# Designing an antibody against a Streptomyces DUF7848 domain-containing protein

Target sequence: MSPRSVMRFVEWTIGAPRGELPQTVIVVRCLEPDCTATSEPSPSHIDPDHWALKHAGRMGHTDYEEVARSRLVAAPKSPQQGVAA

Starting Fv, with heavy (H:) and light (L:) chains each numbered sequentially: VH: DVQLQESGPSLVKPSQTLSLTCSVTGDDDSIDRWSWIRKFPGNRLEYMGYVHDDGDTVYNPSLKSRISITRDTSKNQYYLDLNSVTTEDTATYYCANYSGKYWGQGTLVTVSA VL: DIVLTQSPATLSVTPGNSVSLSCRASQSVNIFLHWYQQKSHESPRLLIKYAYQRESGIPSRFRGRGRGTRFRLSINSVETEDFGMYFCQQIYSDPSTFGGGTKLEIK

This is the structural model for those sequences.
Amino acid sequence: MSPRSVMRFVEWTIGAPRGELPQTVIVVRCLEPDCTATSEPSPSHIDPDHWALKHAGRMGHTDYEEVARSRLVAAPKSPQQGVAA
Amino acid sequence: DVQLQESGPSLVKPSQTLSLTCSVTGDDDSIDRWSWIRKFPGNRLEYMGYVHDDGDTVYNPSLKSRISITRDTSKNQYYLDLNSVTTEDTATYYCANYSGKYWGQGTLVTVSA
Amino acid sequence: DIVLTQSPATLSVTPGNSVSLSCRASQSVNIFLHWYQQKSHESPRLLIKYAYQRESGIPSRFRGRGRGTRFRLSINSVETEDFGMYFCQQIYSDPSTFGGGTKLEIK
Repeated sequence: MSPRSVMRFVEWTIGAPRGELPQTVIVVRCLEPDCTATSEPSPSHIDPDHWALKHAGRMGHTDYEEVARSRLVAAPKSPQQGVAA
Repeated sequence: DVQLQESGPSLVKPSQTLSLTCSVTGDDDSIDRWSWIRKFPGNRLEYMGYVHDDGDTVYNPSLKSRISITRDTSKNQYYLDLNSVTTEDTATYYCANYSGKYWGQGTLVTVSA
Repeated sequence: DIVLTQSPATLSVTPGNSVSLSCRASQSVNIFLHWYQQKSHESPRLLIKYAYQRESGIPSRFRGRGRGTRFRLSINSVETEDFGMYFCQQIYSDPSTFGGGTKLEIK
């Protein structure tokens, strides 16, 4: 007597797009009431931080929000790719 | 609004230093990097480098030993110095801000004996 | 350096028709790609920033799309004022680089 079938749950991974290092888009925006100023998007915090410091010095605004976005791709593991990982 | 204007010699001899000035009028909070770009005969554009408001510079490695970009905030000007020029440096030179929103009109510099 | 390859090198079009210009990067630049127009004897004019955002004052017939390594600039219903050179520029990695350009000319 042998087992008829075995069902396996498919595992998933999530991460940066295949063949690429993680890539982030960063924007900083001013949170002062009635201010809609934002930095340009950047791959790092350096340029948005500099923009915010310049804006603070010019306008006296001190409250900011950083938004970081990264693209992720989810993919099911295949039995060959998921084994021994 | 911001206006940029290049000034300097239109003719430079080989082995000399090419020196250009970009004069800036107006104000825009978004400008933090001050760039030089050149266009060769044949419509090829080359990004030469920039100077940041904090004084840091980034240069195209192909020009690194020959290029200097500096800024005088009291005069609202920034400068290009390109040493040891050859005829291959003949191009139209533009100043522009990093984002590319503002460009000068361009100045043709010919390197010829 | 990140190499940007623009194609075609020359594109002939009758006014009123639509075109699409291509820019391919040698490695991902995410959204950090700009498009410029340059007419004879003029400075470059920023059309599209960050792959898809039209600069202020640019007609809506100009549209950018793409992310990563493949980018396109579309011009719907080309007008006679649109003829000239078009360049892409990446601002992801120093040194910034430009594509070789596409010449848009009247057919």

Every structure and every effect on binding described here comes from computation, and none from experiment.

## The heavy chain and the target's helix

We begin with H:D54S, at a CDR-H2 aspartate that has no steady contact with the target. The swap is predicted to be harmless, and the starting design remains the current lead. The variant cannot be placed confidently on the target, so we learn little about the serine.

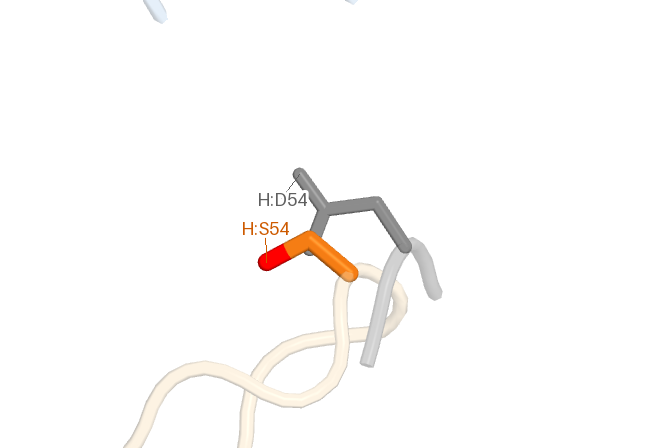
H:D54S, with no target residue near enough to draw; close-ups show old side chains gray, new ones orange and target residues blue. The close-ups each come from a single predicted structure, whose polar contacts are dashed; only those that persist from model to model count as bonds in the text.

Next comes H:D29E in CDR-H1, where the aspartate lies against the target's Arg58 and forms a salt bridge with it. Predicted binding is about the same, and we keep the aspartate. Glutamate makes the same contacts, presumably because it offers the same charge.

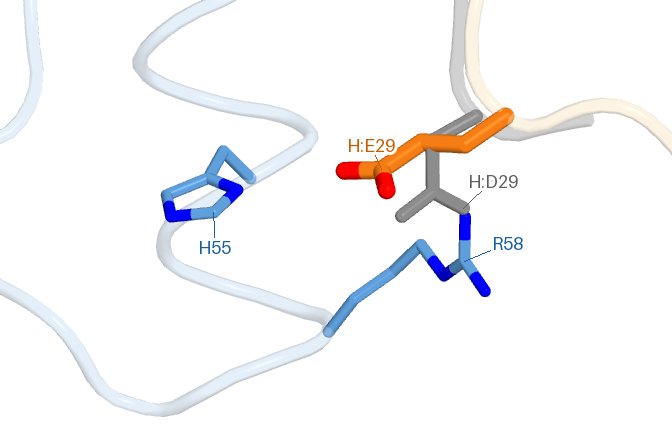
H:D29E with the target's His55 and Arg58.

## Light-chain loops and their heavy-chain partners

In L:S28K/L:I31T, we replace a serine that hydrogen-bonds to the target's Gln23 and an isoleucine resting on its Val25. This variant is predicted to bind worse and is set aside. No reliable pose emerges, so either swap could be responsible.

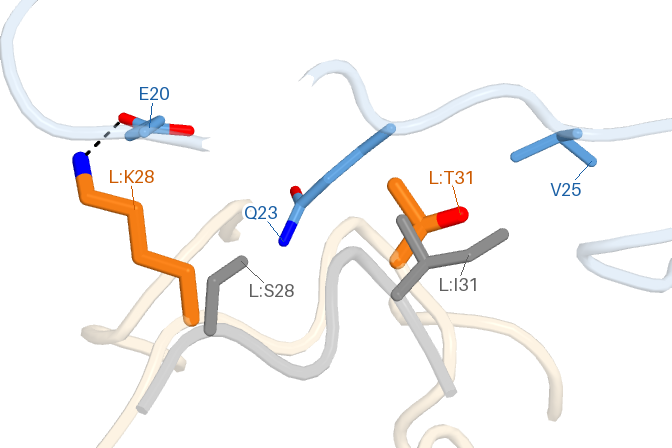
L:S28K/L:I31T with the target's Glu20, Gln23 and Val25.

Now take H:I31F/H:R33F/L:N30S/L:F32S. H:Ile31 has a backbone hydrogen bond with the target's Lys54, and H:Arg33 a salt bridge with its Asp47. L:Asn30 grazes target residues 23 to 25, while L:Phe32 covers the target's Val25, Pro41, Ser42 and Pro43. Together the swaps are predicted to be damaging, and the pose is uncertain. Losing a charge pair and an aromatic ring could plausibly hurt, but we cannot divide the blame.

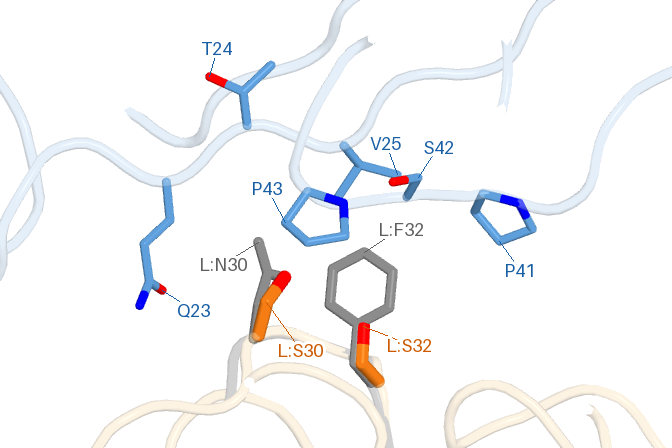
L:N30S/L:F32S, overlaid on the earlier pose, with target residues 23 to 25 and 41 to 43.

L:F32N/L:Y50W changes that same phenylalanine along with a CDR-L2 tyrosine, which touches the target's Glu40 and Pro41 and hydrogen-bonds to the glutamate. The pair is predicted to be harmful, so the current lead stands. Again the pose is unclear; asparagine may be too polar here, or tryptophan too bulky.

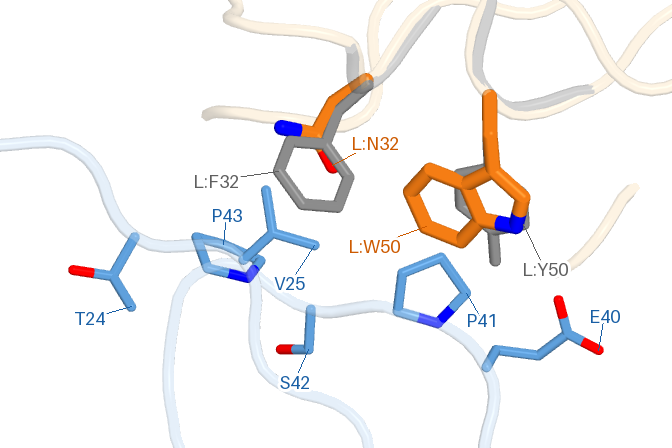
L:F32N/L:Y50W, overlaid on the earlier pose, with the target's Thr24, Val25 and residues 40 to 43.

## CDR-H1 at the middle of the helix

H:D32L replaces an aspartate that only brushes the target's Lys54. It is predicted to bind far better and becomes the current lead. Leucine settles against the target's Asp47, His50 and Trp51, and H:His52 gains a hydrogen bond to Asp47. The likely reason is that an uncharged side chain sits more comfortably beside the acidic Asp47, perhaps helped by the added packing.

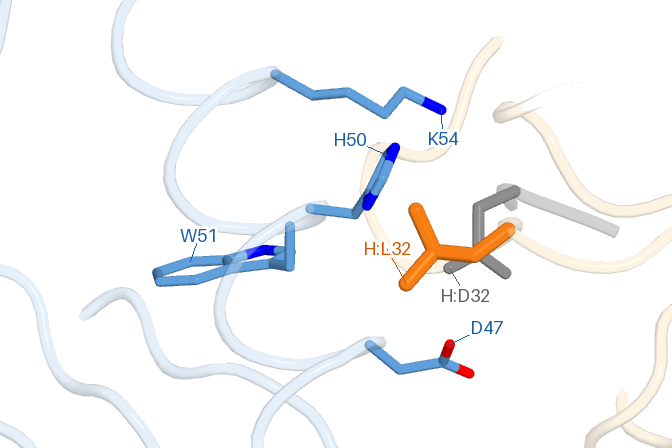
H:D32L with the target's Asp47, His50, Trp51 and Lys54.

## Around the target's Glu40

L:K49T alters a framework lysine that makes only glancing contact with the target's Glu40. The variant is predicted to bind worse, and we drop it. Threonine has no steady contact, the pose shifts, and L:Ser28 loses its hydrogen bonds to the target's Gln23. A positive charge near Glu40 may help orient the antibody.

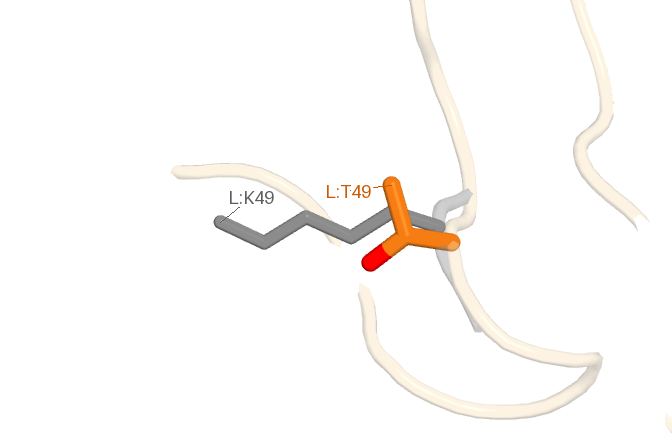
L:K49T, with the old binder overlaid on the new pose and no target residue near enough to draw.

L:Y50F removes just the hydroxyl from the tyrosine that hydrogen-bonds to the target's Glu40. This is predicted to be very damaging, so tyrosine stays. The ring now lies on the target's Val25 and Pro41, and in the shifted pose Glu40 bonds to H:Asn97 and H:Ser99 instead. Hydrogen bonds to the target's Gln23 and Lys54 disappear, suggesting that the hydroxyl helps hold the whole interface in register.

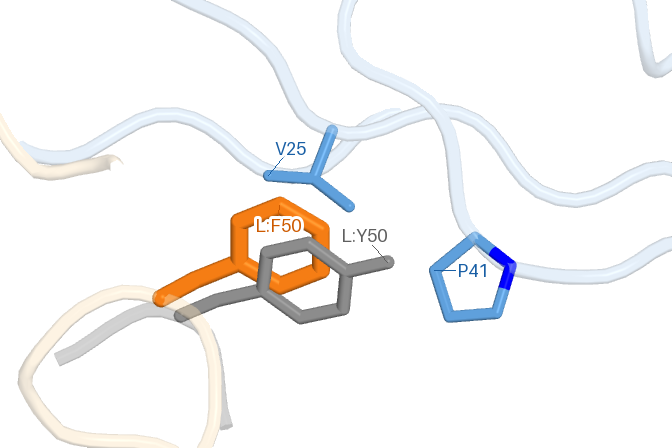
L:Y50F, with the old binder overlaid on the new pose, beside the target's Val25 and Pro41.

## Charge pairs and the target's loops

With H:D29R/L:S28H, we change the aspartate paired with the target's Arg58 and the serine contacting its Glu20 and Gln23. The prediction is that this is harmful, and neither swap is kept. Histidine hydrogen-bonds to both Glu20 and Gln23, but the new arginine puts a positive charge beside Arg58. Repulsion is a plausible cause, although the swaps are not tested separately.

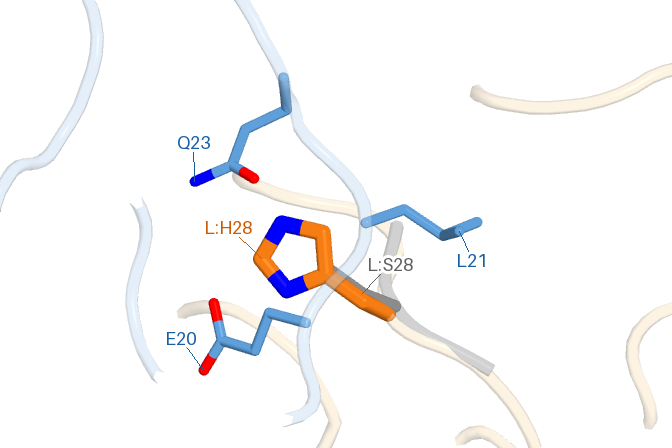
L:S28H with the target's Glu20, Leu21 and Gln23.

H:I31L/H:R33F revisits the isoleucine whose backbone bonds to the target's Lys54 and the arginine paired with its Asp47. This variant is predicted to bind far worse and is discarded. It has no dependable pose. I suspect the arginine's loss, since phenylalanine cannot form a salt bridge, but position 31 changes too.

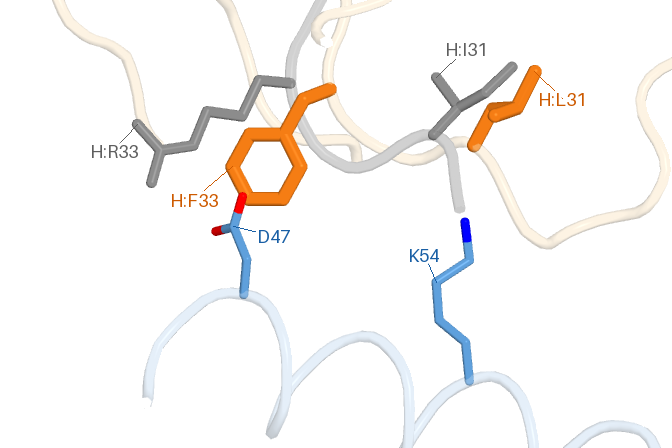
H:I31L/H:R33F, overlaid on the earlier pose, with the target's Asp47 and Lys54.

L:F32N/L:Y92N replaces two rings: the phenylalanine over the target's Val25 and residues 41 to 43, and a CDR-L3 tyrosine that touches its Pro43 and hydrogen-bonds to its Gln23. The combination is predicted to be damaging, leaving the current lead in place. The pose moves, L:Asn32 makes only a hydrogen bond to Gln23, and L:Asn92 has no steady contact. Leaving the valine and prolines uncovered probably costs more than that bond returns.

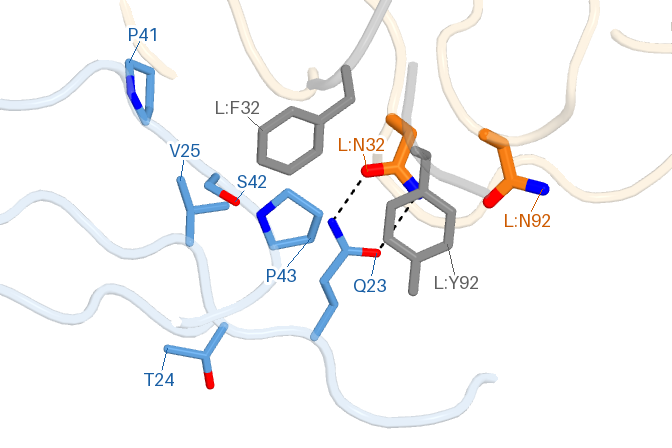
L:F32N/L:Y92N with target residues 23 to 25 and 41 to 43.

## Along the helix and beyond the contact surface

H:D29E/L:P95L lengthens the acid paired with the target's Arg58 and replaces a CDR-L3 proline that has no steady target contact. The pair is predicted to be advantageous and gives us a new current lead. Glutamate keeps the salt bridge while packing against and hydrogen-bonding to the target's Trp51 and His55; L:Leu95 stays out of contact. The extra reach may help, but H:D29E alone made no difference earlier, so the presence of H:Leu32 or an indirect effect of L:P95L may matter.

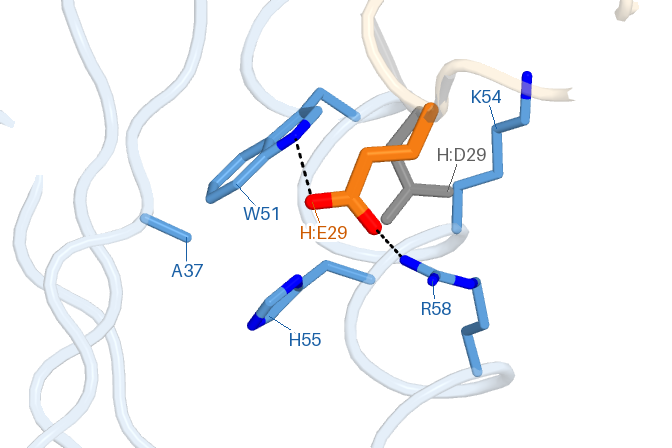
H:D29E with the target's Ala37, Trp51, Lys54, His55 and Arg58.

Next is H:L32Q/H:D54S/H:Y98W/L:Y52D. H:Leu32 sits against the target's Asp47, His50, Trp51 and Lys54, and H:Asp54 skims its His50; neither tyrosine has a steady contact. The set is predicted to be helpful, and all four swaps enter the current lead. H:Gln32 packs only against Asp47, H:Ser54 still skims His50, H:Trp98 brushes Asp47, and L:Asp52 has no steady partner. These contacts do not explain the gain, though they suggest that position 32 need not be hydrophobic.

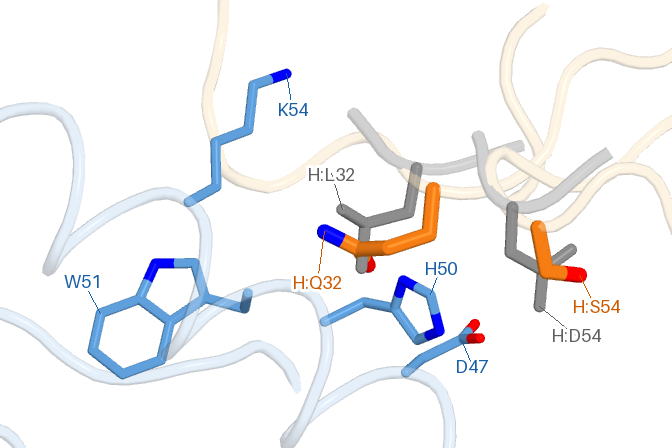
H:L32Q/H:D54S with the target's Asp47, His50, Trp51 and Lys54.

## The light chain's aromatic residues

L:Y92M replaces the tyrosine that lies on the target's Gln23 and Pro43 and hydrogen-bonds to the former. It is predicted to be tolerated, with no gain to carry forward. Methionine preserves the packing without the hydrogen bond, so that bond appears dispensable.

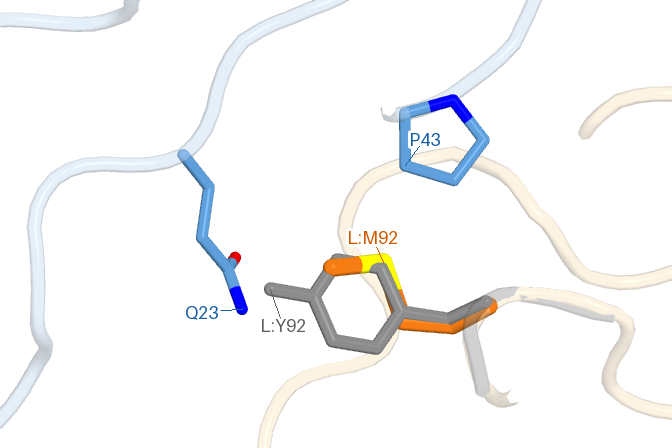
L:Y92M with the target's Gln23 and Pro43.

L:F32L/L:Y50S changes the phenylalanine spanning the target's Val25 and residues 41 to 43, plus the tyrosine bonded to its Glu40. The result is predicted to bind worse, so both rings stay. Leucine retains all four of phenylalanine's partners, whereas serine loses Glu40 and scarcely reaches Pro41. That points toward position 50, where a hydroxyl on a short side chain seems insufficient, though leucine may contribute.

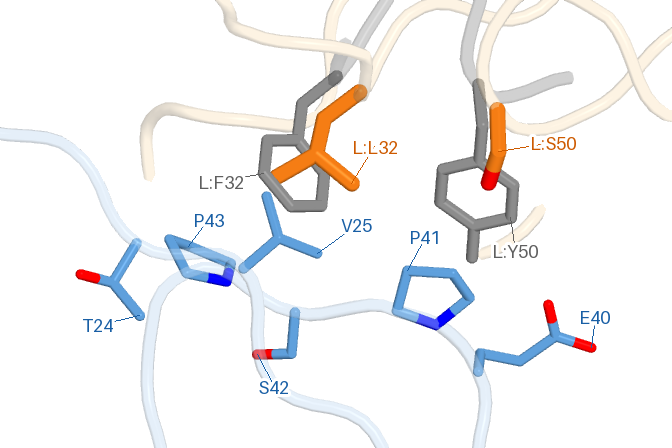
L:F32L/L:Y50S with the target's Thr24, Val25 and residues 40 to 43.

L:Y92S shrinks the tyrosine on the target's Gln23 and Pro43 to a small polar residue. The swap is predicted to be harmless, and the current lead is unchanged. Serine hardly touches either partner, implying that even the packing here adds little.

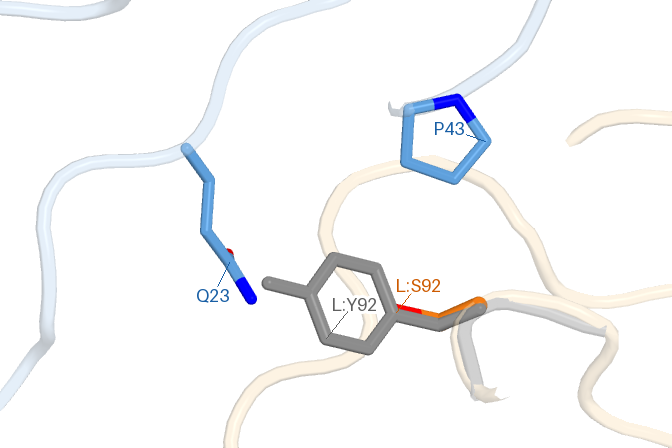
L:Y92S with the target's Gln23 and Pro43.

## What this target wants

The best design overall carries H:D29E/H:D32Q/H:D54S/H:Y98W/L:Y52D/L:P95L. It has a confidently modelled interface and is predicted to bind far better than the start.

Its sequence is: VH: DVQLQESGPSLVKPSQTLSLTCSVTGDDESIQRWSWIRKFPGNRLEYMGYVHDSGDTVYNPSLKSRISITRDTSKNQYYLDLNSVTTEDTATYYCANWSGKYWGQGTLVTVSA VL: DIVLTQSPATLSVTPGNSVSLSCRASQSVNIFLHWYQQKSHESPRLLIKYADQRESGIPSRFRGRGRGTRFRLSINSVETEDFGMYFCQQIYSDLSTFGGGTKLEIK

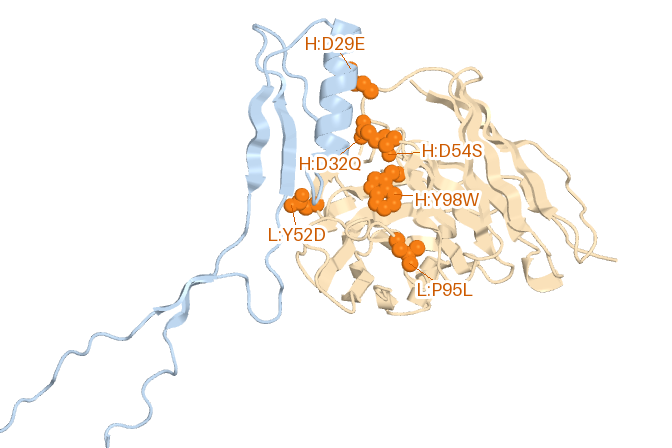
The final complex, with the target pale blue, the binder pale orange and the changed side chains as orange spheres.

Along the target's helix, the predictions favor complementary charges: an acid at H:29 for Arg58, and arginine at H:33 for Asp47, although that arginine is only ever replaced alongside other residues. They favor an uncharged side chain at H:32, also beside Asp47, where leucine and glutamine both appear in improved designs.

On the target's loops, the clearest preference is tyrosine at L:50, whose hydroxyl reaches Glu40, with lysine beside it at L:49. Combined swaps also suggest keeping a large hydrophobic residue at L:32 over Val25 and the prolines, serine at L:28 for Gln23, and isoleucine at L:31 for Val25. L:92 is forgiving, accepting methionine or serine.

The predictions argue against a positive charge facing the target's Arg58, an acid at H:32, small polar residues at L:32, and above all losing the tyrosine's hydrogen bond to the target's Glu40.